# A minibinder against a VapC family toxin

The target was a type II toxin-antitoxin system VapC family toxin from Micrococcales.

Target sequence: MIVLDTNVVSEPLSRVPDQNVLRWIAEHATDLAITSITVAELRFGVQRMTEGRRRDHLAAAVHDLIVGAAERILPFDAEAADTAGRLRARRESVGRLVSAEDTMIAAICLAGGHALATRNTRDFDDAGVELHNPWAD

Starting binder: MIKIDIDFEKENLEEIAKKLREGIKESKEDRLAGPGFFSALIVALNNPKIPEEKKEKIKEFLEEFIKIFQ

Predicted complex (target, then binder):
């Protein structure tokens, strides 16, 4: 499957989404997955917003996405956690610092043999994960 | 605010097409409606229980939705 990072999942939720990204998502719709890490990030992003119509609409959209994705939400399980520890140690040893969330997402992809769609392919080019950039492709 | 509820498994192609057209219209008129509509169509394309003729209709309306943002 192709795992969407949080930025890719968030693009359809923006006020003026990039048409190329929407088209890329639509073209690959049957192969998509997200991670439990992205679910946490999306919920955090919504909950921190000022109360109002926009927050309510995005909360509903995030809820529907979570329910609809179902088994396509990949867990951060024991195998992924072990992989994340190994990846973090390797990156630290060469001075390559990436967020904990990005490292966990990459680890889920490695452990499950999935590709990753991200805007920042350079942040992941050392991870041994097949990469897609919906903004460039 | 109009919420469009589509049961892609149970509704026939004619009912689905009518509701998809309403979803496009609402997305043009209310910028807050678009994210939910797009996500619902992507989720539907991922559902193996939905027949291919309905998925082809969904793909047609996805293209129309994307053009809103040109």
């Amino acid at each position: 499957m192709i795992v969407l990072d949080t930025n890719v999942v968030s693009e359809p939720l923006s006020r003026v989404p990039d048409q190329n990204v929407l088209r890329w998502i639509a073209e690959h719709a049957t192969d998509l997955a997200i991670t439990s890490i992205t679910v946490a990030e999306l919920r955090f992003g919504v909950q921190r917003m000022t109360e109002g119509r926009r927050r309510d609409h995005l909360a509903a959209a995030v809820h529907d996405l979570i329910v609809g994705a179902a088994e396509r939400i990949l867990p951060f399980d024991a195998e992924a956690a072990d992989t994340a520890g190994r990846l973090r140690a390797r990156r630290e040893s060469v001075g390559r610092l990436v967020s904990a969330e990005d490292t966990m997402i990459a680890a889920i992809c490695l452990a499950g043999g999935h590709a990753l769609a991200t805007r920042n392919t350079r942040d992941f080019d050392d991870a041994g994960v097949e990469l897609h950039n919906p903004w460039a492709d | 605010m109009i919420k469009i509820d589509i049961d892609f498994e149970k509704e026939n192609l004619e009912e689905i097409a009518k509701k998809l057209r309403e979803g496009i219209k609402e997305s043009k008129e209310d910028r807050l409606a678009g994210p939910g509509f797009f996500s619902a169509l992507i989720v539907a394309l991922n559902n193996p229980k939905i027949p291919e003729e309905k998925k082809e209709k969904i793909k047609e309306f996805l293209e129309e939705f994307i053009k809103i943002f040109q």

All structures and binding changes described here were computed, and none was measured.

## Helix 2 and the chain ends

I42E in the binder was predicted to weaken binding greatly. Ile42, on helix 2, had rested against the target's Ile25, Ala26 and Ala29, and the mutant could not be placed reliably. Burying a carboxylate among these nonpolar side chains was probably too costly.

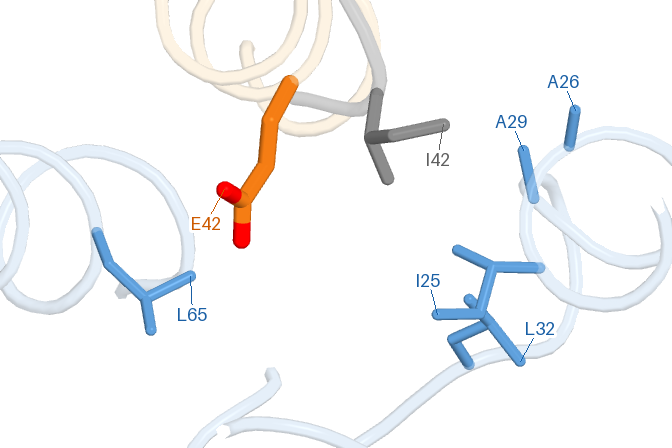
I42E overlaid on the parent's pose, with the old side chain gray, the new one orange, and target residues including Ile25, Ala26 and Ala29 blue. Dashes in these pictures mark polar contacts in a single prediction; a bond that most other predictions lack is treated as absent in the text.

The F69Y mutant was predicted to bind better and became the parent. Tyr69 kept phenylalanine's contacts with the target's Pro17 and Leu22 and added a backbone hydrogen bond to its Gln19. The aromatic packing thus survived, with a hydroxyl that may suit a partly exposed site.

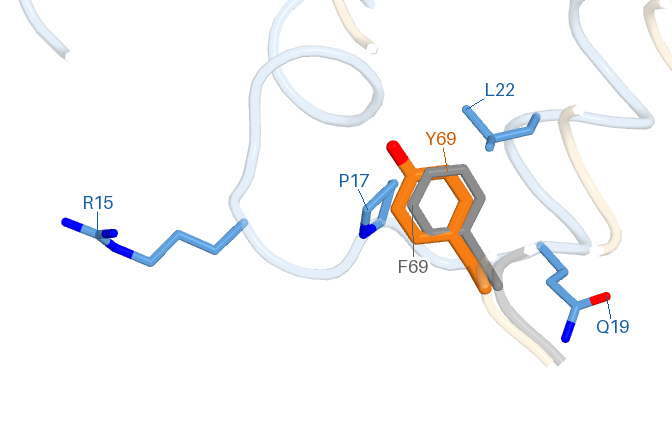
F69Y beside target Arg15, Pro17, Gln19 and Leu22.

With K3A and A33L together, modelled recognition improved, and both were kept. Position 3 had no lasting target contact before or after, and position 33 still only grazed the target's His57. Elsewhere, binder Pro35 gained target Leu58, while binder Met1 lost target Ala60. The mutated residues' own contacts did not explain the gain.

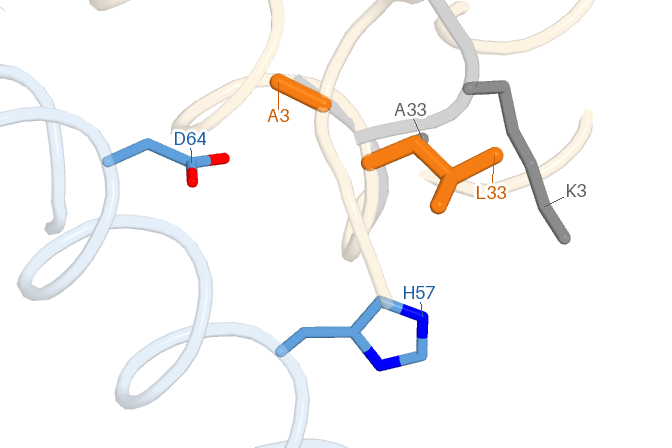
K3A and A33L near target His57 and Asp64, with the old binder overlaid on the new pose.

A3Y with I42V weakened predicted binding. Tyr3 reached the target's His57, but the shorter Val42 held only its Ile25, giving up Ala26 and Ala29. Either mutation could have been responsible, since a new contact is not necessarily a favorable one.

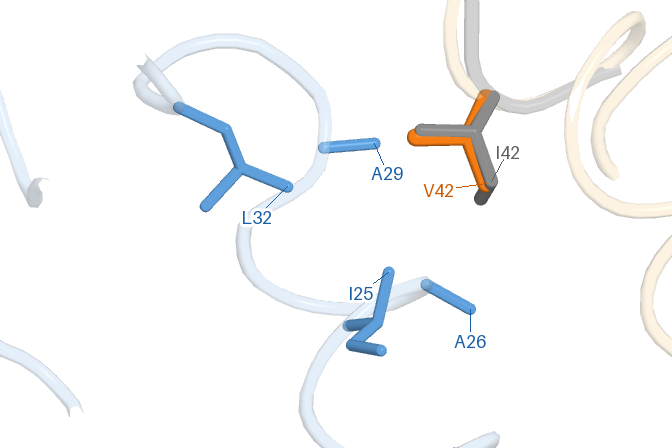
I42V beside target Ile25, Ala26, Ala29 and Leu32.

The mutant combining L32K, F38Y, I42L and N46H was predicted to bind far worse, and no dependable complex emerged. In the parent, Leu32 had lain against the target's Arg53, Arg54 and His57, where lysine might be repelled. The packing of binder Phe38 and Ile42 was also at stake, as was Asn46's hydrogen bond to the backbone of target Ala29, so no single cause stood out.

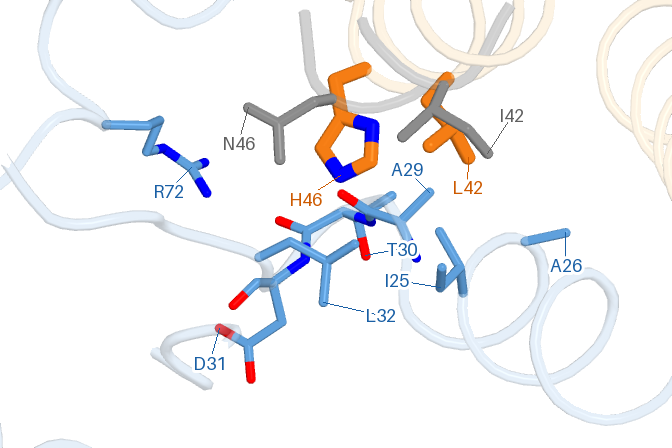
N46H and I42L overlaid on the parent's pose, near target Ile25, Ala29 and Arg72.

In the P35I and Q70E mutant, computed recognition was much poorer. Pro35 had contacted the target's Leu13 and Leu58, whereas Ile35 met its Pro12, and Glu70 lost a faint contact with target Gln19. The binder shifted, its Leu32 leaving target Arg53 and His57 and its Phe38 leaving target Ile25. Proline's compact ring may have helped seat the helix.

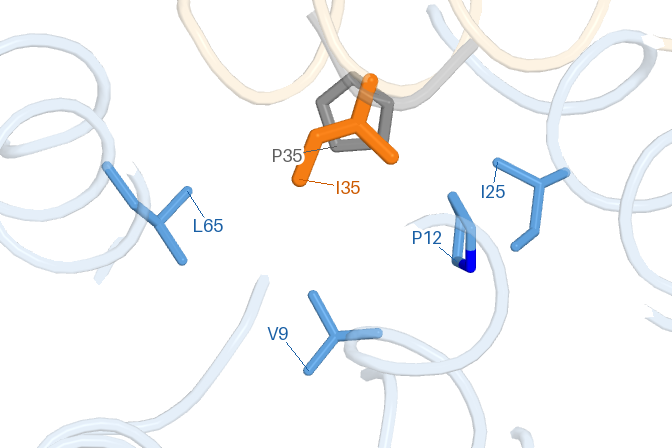
P35I among target Val9, Pro12, Ile25 and Leu65, with the old binder overlaid on the new pose.

I2P with I42V strengthened predicted binding, and both were carried forward. Pro2, like isoleucine, only brushed the target's Asp64, and Val42 again kept just target Ile25. Because I42V had fared worse alongside A3Y in the same parent, the difference lay with the accompanying mutations, although their contacts did not reveal why.

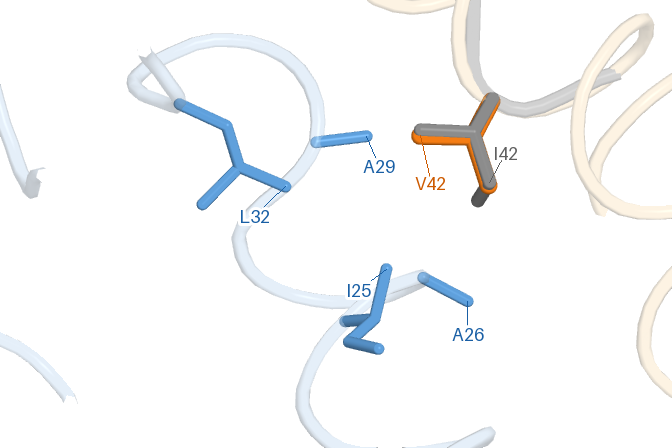
I42V with target Ile25, Ala26, Ala29 and Leu32.

## The contact face of helix 3

The mutant carrying M1D, E63Y, I66D and K67D was expected to bind far worse and had no trustworthy placement. The parent's Glu63 had formed a salt bridge with target Arg23, and its Ile66 had nestled against target Gln19, Leu22 and Arg23. Binder Met1 and Lys67 had made little or no contact. A charge replacing Ile66 was a plausible cause, but was not tested alone.

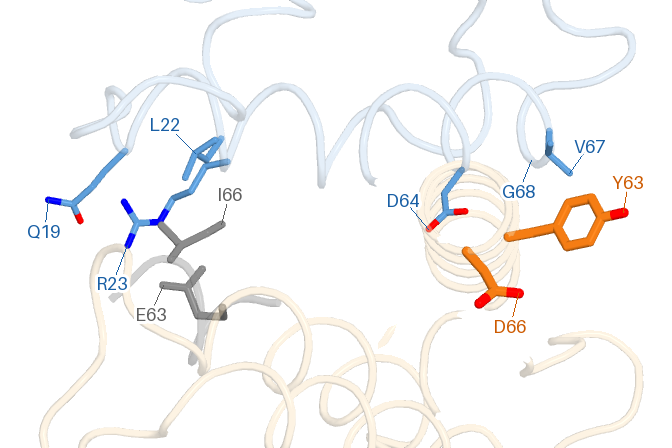
I66D and E63Y overlaid on the parent's pose, with target residues including Gln19, Leu22 and Arg23.

## The patch around target Pro12

With F38L and Q70N, predicted recognition fell far below the parent's. Phe38 had spanned the target's Pro12, Leu22 and Ile25, and Leu38 exchanged Ile25 for Pro17. Binder Tyr69 also lost target Leu22. New contacts, including a hydrogen bond from Asn70 to target Gln19, evidently did not compensate.

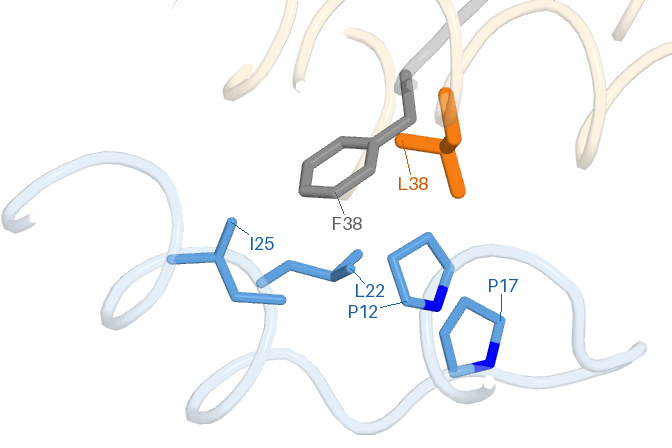
F38L among target Pro12, Pro17, Leu22 and Ile25.

F38I alone sharply weakened predicted binding. Ile38 reached only the target's Pro12. Although the far end of helix 2 gained contacts, binder Pro35, Ile66 and Tyr69 lost target Leu58, Arg23 and Leu22, respectively. This single mutation suggested that hydrophobicity was not enough, and that the patch needed the reach and flat shape of the ring.

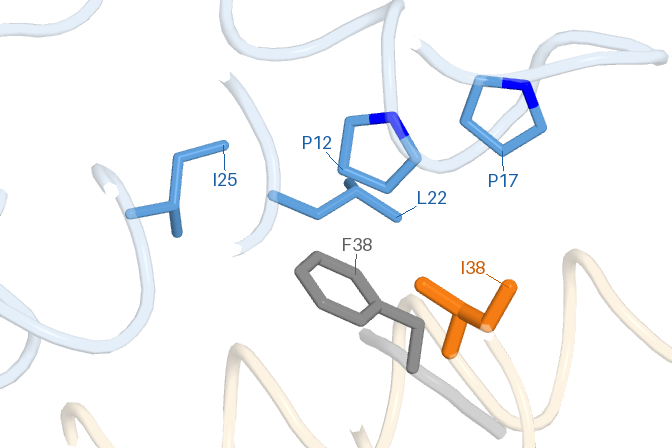
F38I among target Pro12, Pro17, Leu22 and Ile25.

The F38M and L62I mutant was modelled as binding far worse. Met38 retained the target's Pro12 and Leu22 but missed Ile25, and binder Tyr69 again lost target Leu22. Position 62 skimmed target Ala26 as before. Flexible methionine probably made a poor substitute for the ring, though L62I may have contributed.

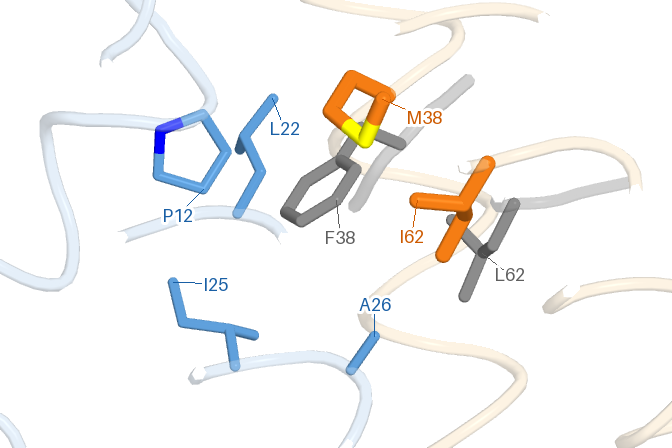
F38M and L62I beside target Pro12, Leu22, Ile25 and Ala26.

In the P35A and F38Y mutant, predicted recognition was much poorer. The binder adopted a different pose, with Ala35 against the target's Val9 instead of Leu13 and Leu58, and Tyr38 against only its Pro12. A hydroxyl may have been unwelcome in this nonpolar patch, but its effect could not be separated from the loss of proline.

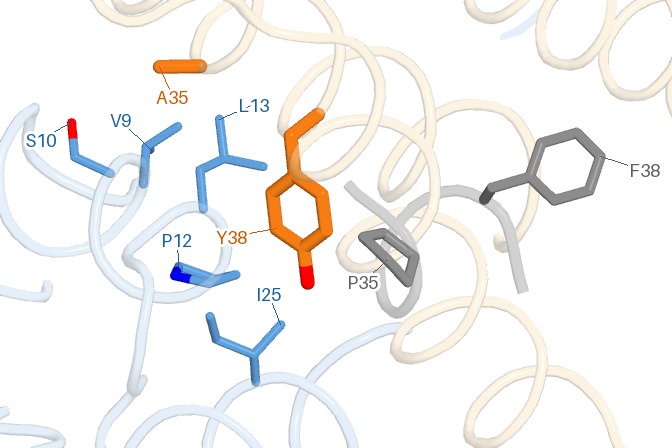
F38Y and P35A near target Val9, Pro12, Leu13 and Ile25, with the old binder overlaid on the new pose.

## The surface near target Ala26 and Arg72

S39L with N46L strengthened predicted binding, giving a new parent. Ser39 had hardly reached the target's Ala61 and Leu65, whereas Leu39 settled against its Pro12. Leu46 gave up asparagine's hydrogen bonds to the backbone of target Ala29 and Leu32, but kept Arg72 and added Thr30. Across the pair, extra nonpolar packing apparently outweighed the lost hydrogen bonds.

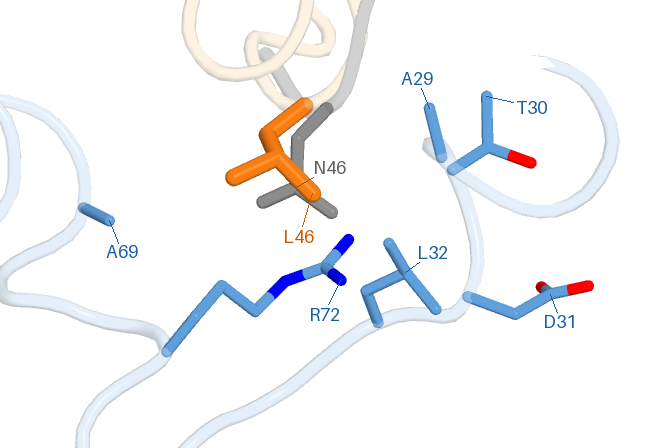
N46L near target Ala29, Thr30, Leu32 and Arg72.

The F38L and L46M mutant was predicted to bind far worse. In a shifted pose, Leu38 held only the target's Pro12, and position 46 moved from target Thr30 and Arg72 to Leu32 and Ala33. Binder Tyr69 lost both target Leu22 and its hydrogen bond to Gln19. The thinner packing at position 38 echoed the earlier replacements of phenylalanine.

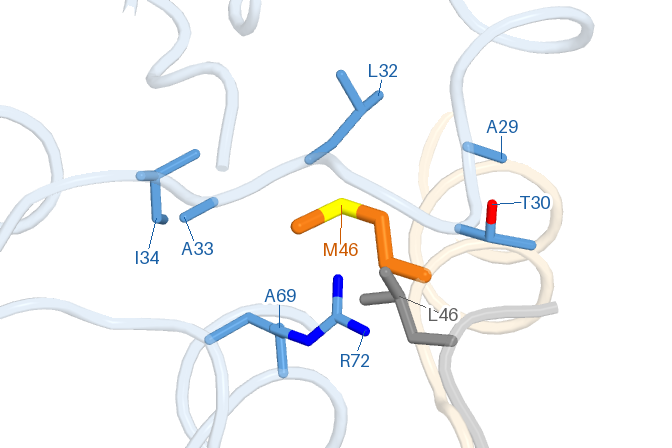
L46M near target Thr30, Leu32, Ala33 and Arg72.

With L62F alone, computed recognition was much poorer. Both side chains contacted the target's Ala26, but binder Leu32, Pro35 and Leu46 lost target His57, Leu58 and Thr30, respectively, while other contacts formed. The bulkier ring may have disturbed how the whole binder sat.

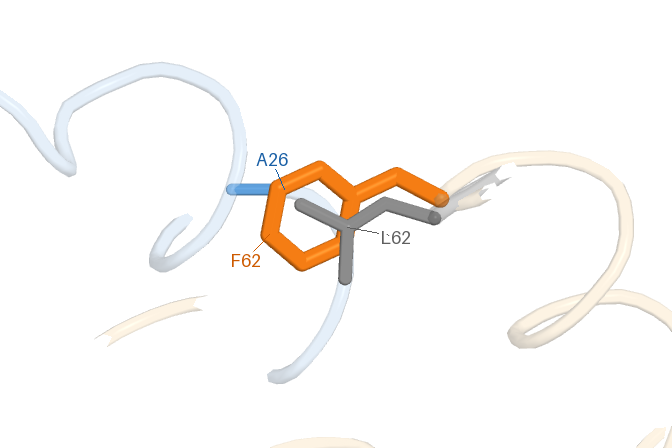
L62F beside target Ala26.

Together, M1P, L46M, K67N and Q70N strengthened predicted binding, and all were kept. Met46 left the target's Thr30 to lie against its Leu32, Ala69 and Arg72, with a backbone hydrogen bond to Arg72. Asn67, where lysine had made no stable contact, hydrogen-bonded to target Arg23, which lost its salt bridge with binder Glu63. Pro1 and Asn70 made only glancing contacts, while binder Ile66 gained a backbone hydrogen bond to target Gln19. No mutation could be credited alone, but methionine was evidently acceptable with Phe38 in place.

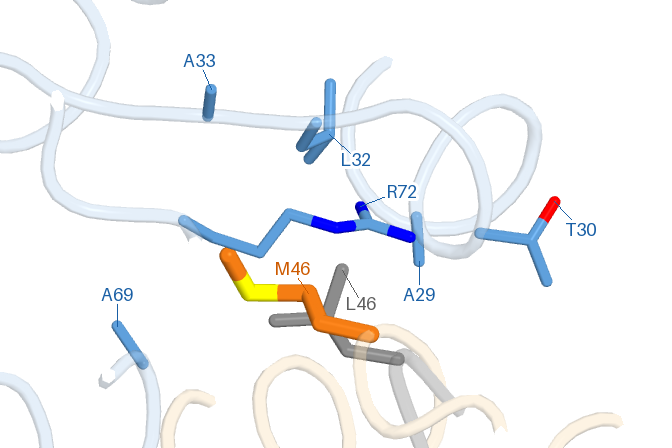
L46M among target Thr30, Leu32, Ala69 and Arg72.

## Binder positions 43, 62 and 65

The V43G and L62F mutant was expected to bind far worse. Val43 had covered the target's Leu65 and Gly68, which glycine scarcely reached, and binder Met46 lost its hydrogen bond to target Arg72. Phe62 still met target Ala26 but had already been costly alone, leaving glycine's share unclear.

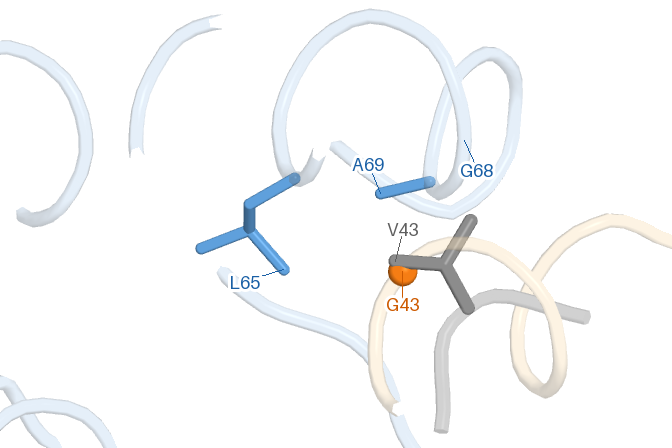
V43G opposite target Leu65, Gly68 and Ala69.

In the N12S and V43G mutant, predicted recognition was poorer than in the parent. Binder position 12 had no persistent target contact either way. Gly43 again gave up close packing with target Leu65 and Gly68, and Met46's bond to target Arg72 again vanished. Glycine, which lacks a side chain and tends to destabilize helices, was the likelier cause.

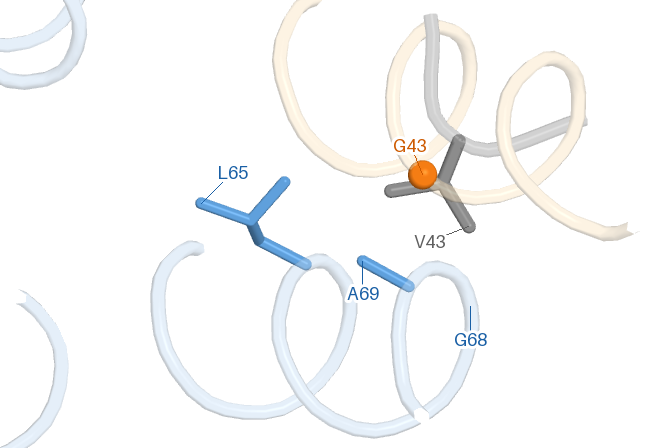
V43G beside target Leu65, Gly68 and Ala69.

F65I in the binder weakened predicted binding. Neither the parent's Phe65 nor Ile65 engaged the target consistently. Binder Glu63 regained its salt bridge with target Arg23, while binder Pro35 lost target Leu58. The effect was presumably indirect, perhaps arising through the binder's own core.

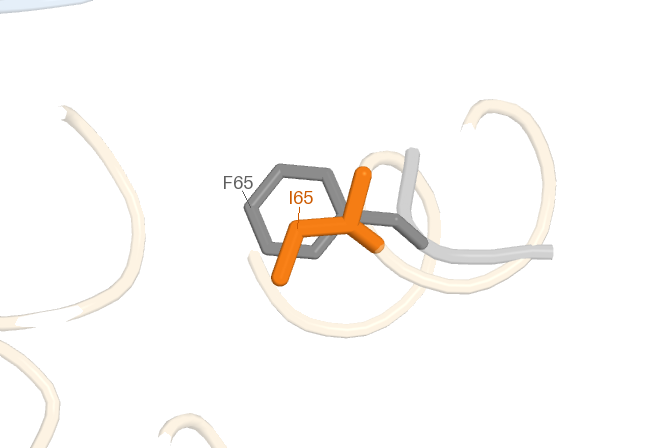
F65I, with no target residue near enough to be drawn.

## The whole interface

The best design was the parent established by M1P, L46M, K67N and Q70N, which also carried I2P, K3A, A33L, S39L, I42V and F69Y. It was predicted to bind far better than the starting binder, with a confidently modelled interface.

Final binder: PPAIDIDFEKENLEEIAKKLREGIKESKEDRLLGPGFFLALVVALMNPKIPEEKKEKIKEFLEEFINIYN

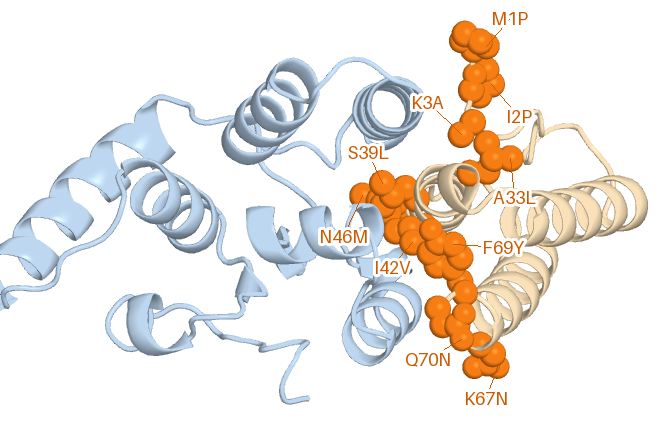
The final complex, with the target pale blue, the binder pale orange and side chains that differ from the start as orange spheres.

The predictions favored a largely nonpolar face on helix 2, centered on Phe38 against the target's Pro12, Leu22 and Ile25. Around it, they favored compact Pro35 against target Leu13 and Leu58, Leu39 against target Pro12 and Leu13, and small branched side chains at 42 and 43 against target Ile25, Leu65 and Gly68. Leucine or methionine suited position 46, near target Arg72, although the gains at 39 and 46 came only in combinations.

Toward the edges, the preferred design paired Asp30 with target Arg53 and laid its own Leu32 along target Arg53, Arg54 and His57. It also placed hydrophobic Ile66 against target Leu22 and Arg23, polar Asn67 in a hydrogen bond with that arginine, and Tyr69 by target Pro17 and Gln19.

The predictions argued against glutamate at 42, phenylalanine at 62, isoleucine at 65 and every tested replacement of Phe38. Less directly, because other mutations accompanied them, they also disfavored glycine at 43, charges at 32 or 66, and the loss of Pro35.